Engineer: The target is 2-amino-4-hydroxy-6-hydroxymethyldihydropteridine pyrophosphokinase: MIHTAYIALGSNLGDRQANLLDAIARIGGLGGVKRVSSWYETEPVEMTDQPWFVNAALELSTNLEPIALLRGLLRVEQAMGRHREIPKGPRNIDLDLLLFDNEVINTPELTLPHPEMHNRGFVLAPLAEIAPDAVHPLLRKTASTLLETLIDPAEVRRVPPSVE

The starting nanobody, numbered sequentially along its chain: QVQLVESGGGLVQAGGSLRLSCAASGFTYRIIVMGWYRQAPGKQRELVAAILLSDTPYYADFVKGRFTISRGNAKNTVYLQMNSLSVEDTAVYYCATYELADGDVDPTKYWGQGTQVTVSS

The predicted pose of the binder on its target:
């Protein structure tokens, strides 16, 4: 059976856009990548001098079950850490499973919908770009509505696409 | 074993155009991303443009509409049309590709030998 999943991507180390493309390429092994958002830059919280994040959201068509998809995403993160031998220390990529069809899961290994997605502008902005009508099955609100009503968002700026 | 053959580099005056091409052969599995990177002297290699299997293009911020990546009819060739070139675009341009088996998350990355682009003022 084919499922629809939404995945958040983020990077704030090294060549951030190349890291996101590397992750997207690898996620292609877990299913068909249907849509990928623009890049979004996210200013760190004002108390921290860190590099800005680049974030994106991705729609995946997959025949994997939710836990298998989560484990696949963890393998992508691990592989990108193993392949980067330069001293970039922390992870150069973060992947979060946001939604999987309309499933609600609450186990020690997996919580769906992602428990913080509705609080994160850097998740909601790219998600609403590619799937404004995707519904959070617990909150019963669309991604666009969650974005519009978000309280105290960190600064999120859409990076203009160079060409389409 | 995948092989990448780049062509189209050379010397061009500022404001001019070049078209780079890269042909992939010898792959066993899917080529899921093809792209162009560049490396100027003393600088690290950086992404210029990439094209996904879906033909969705992505560009580095510095491209700003000047370059266009596209895929040939055979799907194993990509082109980089480079317009409005400036001295800052001088670099060796490398084709890269990711070959990935279904169900795998560890693609094999292949690089071309590079083609020199030199922009004179």
């Amino acid at each position: 059976m084919i499922h629809t999943a939404y995945i958040a991507l983020g990077s704030n180390l090294g060549d951030r856009q190349a890291n996101l493309l590397d992750a997207i390429a690898r996620i292609g092994g877990l299913g068909g990548v249907k849509r990928v958002s623009s890049w979004y830059e996210t200013e760190p919280v004002e108390m921290t001098d860190q590099p800005w994040f680049v974030n994106a959201a991705l729609e995946l068509s997959t025949n994997l079950e939710p836990i298998a998809l989560l484990r696949g995403l963890l393998r992508v993160e691990q592989a990108m850490g193993r392949h980067r031998e330069i001293p970039k220390g922390p992870r150069n990529i973060d992947l979060d499973l946001l939604l999987f069809d309309n499933e609600v899961i609450n186990t020690p290994e997996l919580t769906l919908p992602h428990p913080e997605m509705h609080n994160r502008g850097f998740v909601l902005a790219p998600l609403a770009e590619i799937a404004p009508d995707a519904v959070h099955p617990l909150l019963r609100k669309t991604a666009s509505t969650l974005l519009e009503t978000l309280i105290d968002p960190a600064e999120v700026r859409r990076v203009p696409p160079s060409v389409e | 074993q995948v092989q990448l053959v780049e062509s189209g580099g050379g010397l061009v005056q500022a404001g001019g155009s070049l078209r780079l091409s890269c042909a992939a052969s010898g792959f066993t599995y899917r080529i899921i991303v093809m792209g162009w990177y560049r490396q100027a002297p003393g600088k690290q290699r950086e992404l210029v443009a990439a094209i996904l299997l879906s033909d969705t293009p992505y560009y580095a911020d510095f491209v700003k509409g000047r370059f266009t990546i596209s895929r040939g009819n055979a799907k194993n060739t990509v082109y980089l049309q480079m317009n409005s070139l400036s001295v800052e675009d001088t670099a060796v341009y490398y084709c890269a590709t990711y070959e990935l088996a279904d169900g795998d998350v560890d693609p094999t990355k292949y690089w071309g030998q590079g083609t020199q682009v030199t922009v004179s003022s």

Analyst: All structures and outcomes here come from a prediction model rather than measurement, so real binding may differ.

Engineer: What happens with Y58D in the binder's CDR2 and V105Y in CDR3?

Analyst: The variant ranks far worse than the start. Originally, binder Tyr58 lies against target Leu21, Val36 and Trp39 and hydrogen-bonds to the Val36 backbone, while binder Val105 nestles among target Leu30, Arg75 and Val76. Afterward, no reliable binding arrangement emerges. Charge on a hydrophobic patch or crowding by the new ring could be responsible.

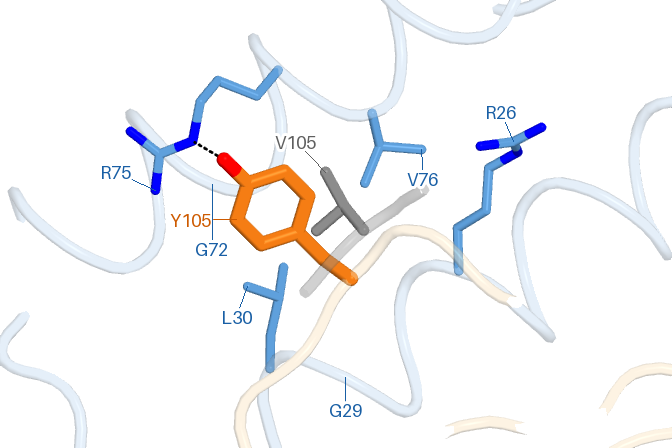
V105Y near target Leu30, Arg75 and Val76, with the old side chain gray, the new one orange and target residues blue. In every panel, a dashed line is a polar contact in that particular model; some don't hold up in repeat predictions, and the text doesn't count them.

Engineer: And L52M in CDR2 with P107E in CDR3?

Analyst: Far worse too. Binder Leu52 originally touches target Ile24, and binder Pro107 rests on target Arg26, but the variant cannot be placed with confidence. Losing proline's rigidity may loosen the loop, though the replacements' effects cannot be separated.

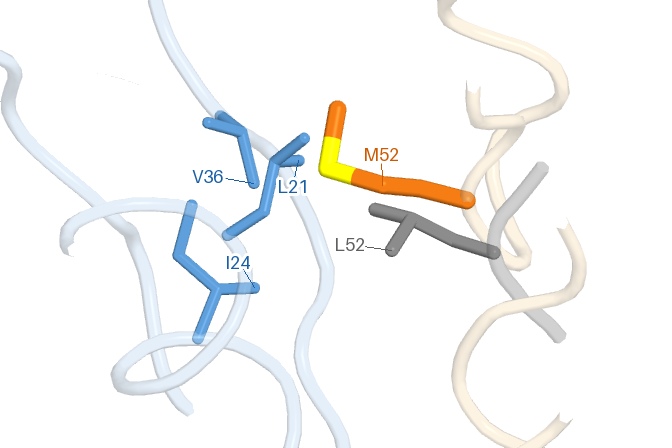
L52M beside target Leu21, Ile24 and Val36.

Engineer: What about L52I alone?

Analyst: It ranks about the same. Isoleucine keeps the contact with target Ile24, suggesting that a similarly sized hydrophobic side chain serves equally well. Leucine stays.

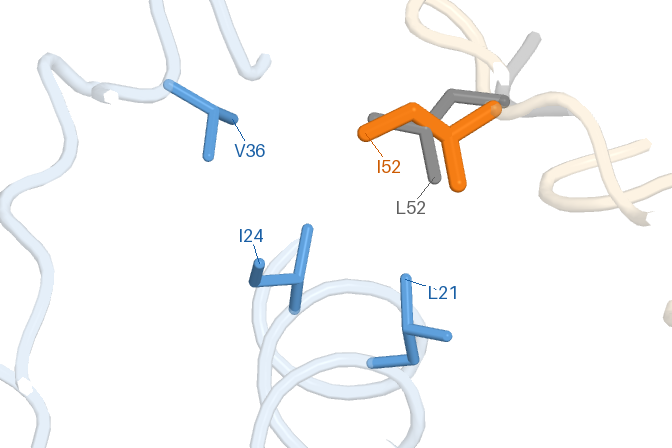
L52I with target Leu21, Ile24 and Val36.

Engineer: How does G103K in CDR3 fare?

Analyst: The ranking hardly moves, so glycine stays. Its backbone hydrogen bond with target Gly29 gives way to a glancing touch, and binder Leu52 loses target Ile24. The contacts do not explain why these losses are tolerated.

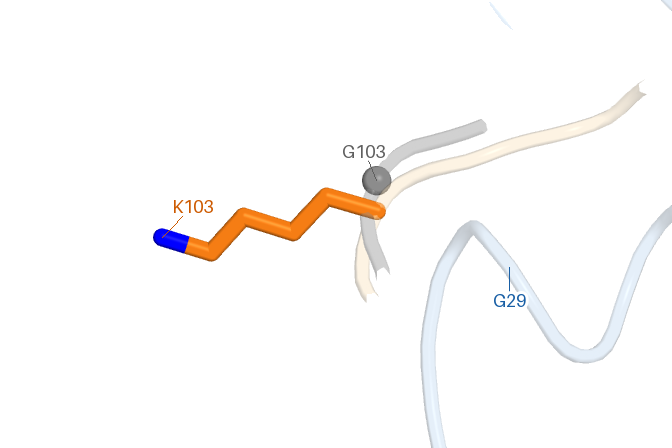
G103K beside target Gly29.

Engineer: And Y59F in CDR2?

Analyst: It comes out level with the start, which remains the current lead. Tyrosine grazes target Gln17, Trp39 and Ser162, and phenylalanine grazes only Gln17, so the hydroxyl appears to contribute little.

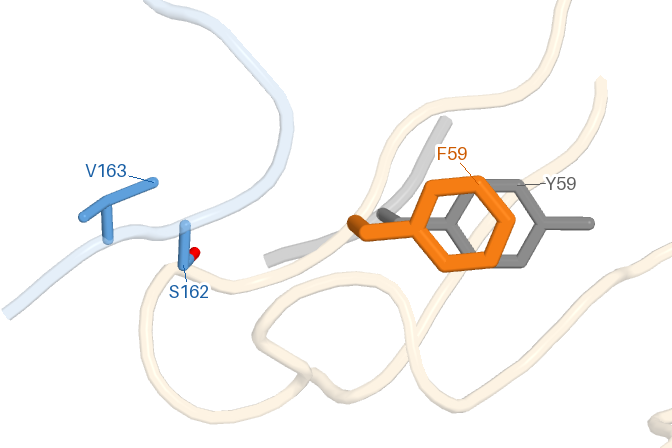
Y59F near target Ser162 and Val163.

Engineer: What does S54I in CDR2 do?

Analyst: It ranks better and becomes the current lead. Serine has no consistent partner, whereas isoleucine rests against target Arg35. Although arginine ends in a charge, its hydrocarbon stem plausibly offers a surface for a nonpolar side chain.

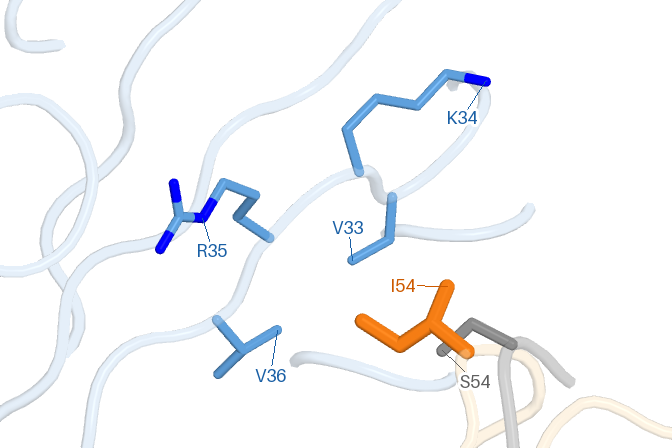
S54I alongside target Val33, Lys34, Arg35 and Val36.

Engineer: And adding L100V in CDR3?

Analyst: That ranks far better and is carried forward. Leucine presses against target Arg26, Gly28 and Gly29, while valine only brushes Ala25 and those glycines. Meanwhile, binder Tyr98 gains a hydrogen bond to target Asp22, and binder Asp106 reaches target Ala79. The shorter side chain may let the surrounding loop settle better against the helix.

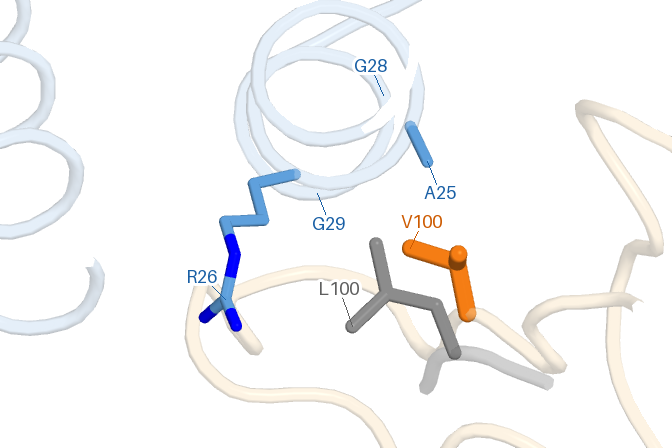
L100V facing target Ala25, Arg26, Gly28 and Gly29.

Engineer: How does Y58F compare?

Analyst: Worse than the current lead, where binder Tyr58 hydrogen-bonds to the backbone of target Ser37. Phenylalanine still covers target Leu21 and Trp39 and adds Val36, but lacks the hydroxyl for that bond. The new contacts of binder Tyr98 and Asp106 also vanish. The hydroxyl probably helps position the binder.

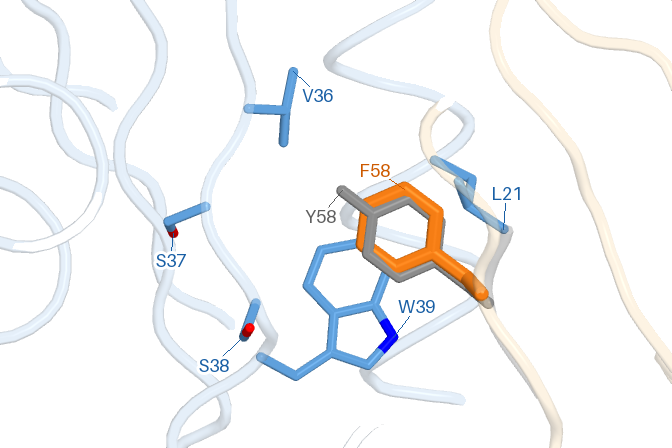
Y58F among target Leu21, Val36, Ser37 and Trp39.

Engineer: What about V100F?

Analyst: This variant ranks far worse. Phenylalanine makes fuller contact with target Ala25 and Gly29 than valine does, but binder Val33 loses its hold on that same alanine. A bulky ring may prop the surfaces apart, consistent with valine outranking leucine.

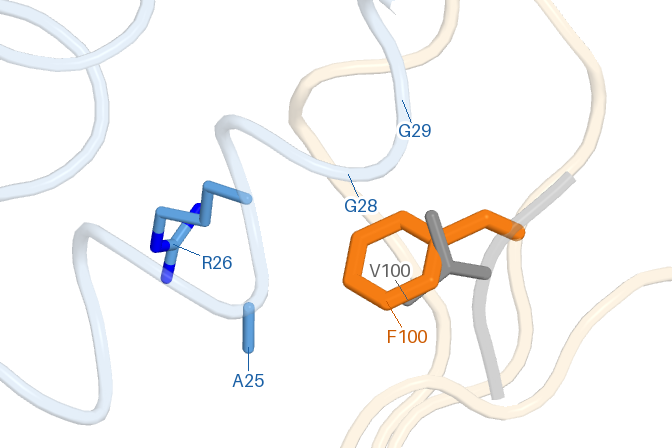
V100F against target Ala25, Arg26, Gly28 and Gly29.

Engineer: And R30N in CDR1?

Analyst: It ranks worse. Binder Arg30 hydrogen-bonds to the backbone of target Gly28, whereas asparagine, presumably too short, finds no lasting partner. Binder Val100 gains contact with target Gly29, but binder Asp106 loses target Ala79.

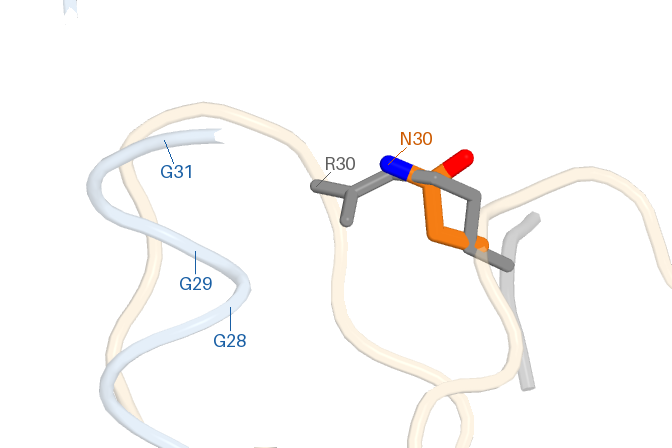
R30N near target Gly28, Gly29 and Gly31.

Engineer: What follows from Y58L together with D104H in CDR3?

Analyst: A far worse ranking. Leucine keeps target Trp39 but loses Leu21 and the Ser37 bond. Histidine, like aspartate, merely skims target Arg26 and Gly29. Binder Tyr98 also loses its bond to target Asp22, and binder Asp106 leaves target Ala79. Removing tyrosine looks the likelier cause, though this pair cannot establish it.

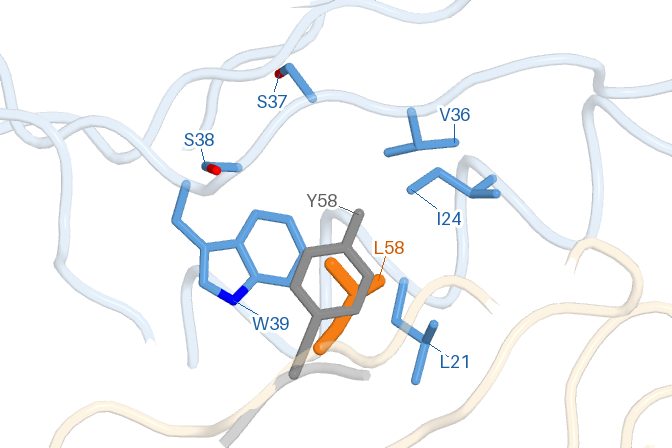
Y58L among target Leu21, Val36, Ser37 and Trp39.

Engineer: And L53S with P57K, both in CDR2?

Analyst: The pair ranks better, and both join the current lead. Neither position has steady target contact before or after. In the binder's framework, Leu47 regains a backbone hydrogen bond to target Asp15 that the start also has. A shift in loop shape is possible, but the contacts give no direct explanation, and neither replacement can take sole credit.

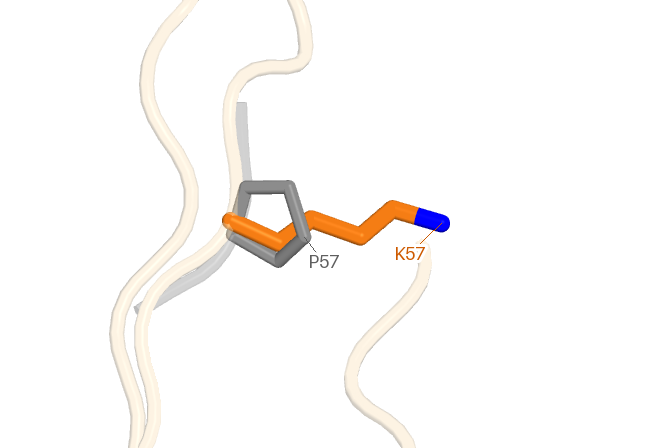
P57K, with no target residue close enough to be drawn.

Engineer: How about D104W and D106Y in CDR3?

Analyst: Together they rank worse. Binder position 104 still only skims target Arg26 and Gly29. Tyrosine at 106 keeps target Ala79 but gives up aspartate's salt bridge with target Arg26, and binder Leu47 loses its bond to target Asp15. The missing charge pair is a plausible cause, though it is not isolated.

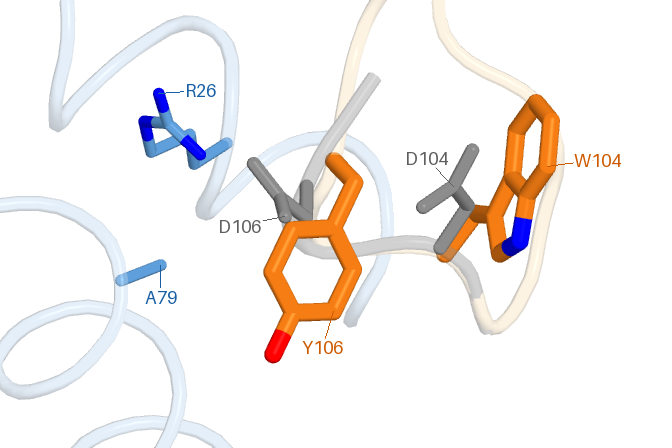
D106Y and D104W with target Arg26 and Ala79.

Engineer: What about L52F with V100I?

Analyst: That combination ranks far worse. Binder position 52 keeps target Ile24 but trades Val36 for Leu21, while position 100 moves from target Gly28 to Arg26 and Gly29. Binder Val33 loses target Leu21 and Ala25, and the bond to target Asp15 disappears. Both replacements add bulk, so either might displace neighboring contacts.

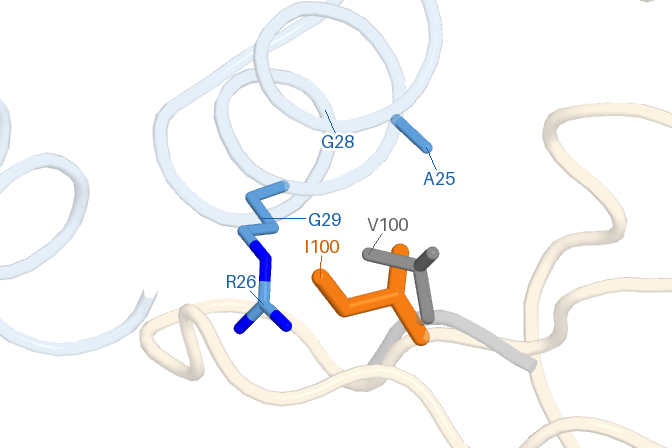
V100I beside target Ala25, Arg26, Gly28 and Gly29.

Engineer: And Y59F on the current lead?

Analyst: Again the ranking is essentially unchanged, so tyrosine stays. Here it rests on target Ser162, while phenylalanine only brushes target Gln17, and binder Tyr58 picks up target Ser38. The Ser162 contact seems dispensable.

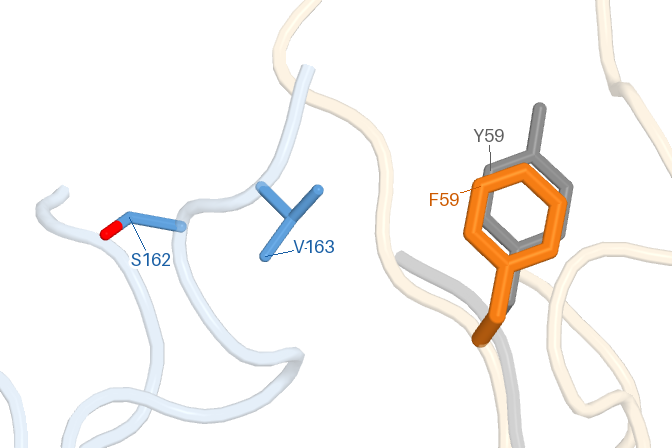
Y59F with target Ser162 and Val163.

Engineer: Which design ranks best overall?

Analyst: The one carrying L53S, S54I, P57K and L100V, which ranks far better than the start and has a confidently predicted interface: QVQLVESGGGLVQAGGSLRLSCAASGFTYRIIVMGWYRQAPGKQRELVAAILSIDTKYYADFVKGRFTISRGNAKNTVYLQMNSLSVEDTAVYYCATYEVADGDVDPTKYWGQGTQVTVSS

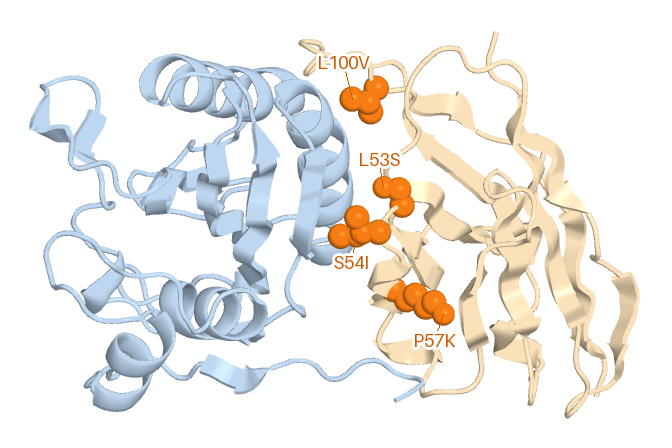
The final complex, with the target pale blue, the binder pale orange and side chains that differ from the start as orange spheres.

Engineer: What does this target want from a binder?

Analyst: The predictions favor close hydrophobic packing around target Leu21, Ile24 and Ala25, supplied by binder Val33, Leu47 and a medium aliphatic residue at 52. They prefer tyrosine at binder position 58, for both ring and hydroxyl, isoleucine at 54 against target Arg35, and compact valine at 100. Binder Val105 sits among target Leu30, Arg75 and Val76, and binder Pro107 against target Arg26, though neither is varied alone.

The favored polar links join binder Arg30 to the target Gly28 backbone, binder Tyr98 to target Asp22, and binder Asp106 to target Arg26. Binder positions 59 and 103 tolerate the replacements tried. The predictions argue against bulk at 100, shortening Arg30 to asparagine, removing the Tyr58 hydroxyl and, less certainly, enlarging 52 to an aromatic or losing the negative charge at 106.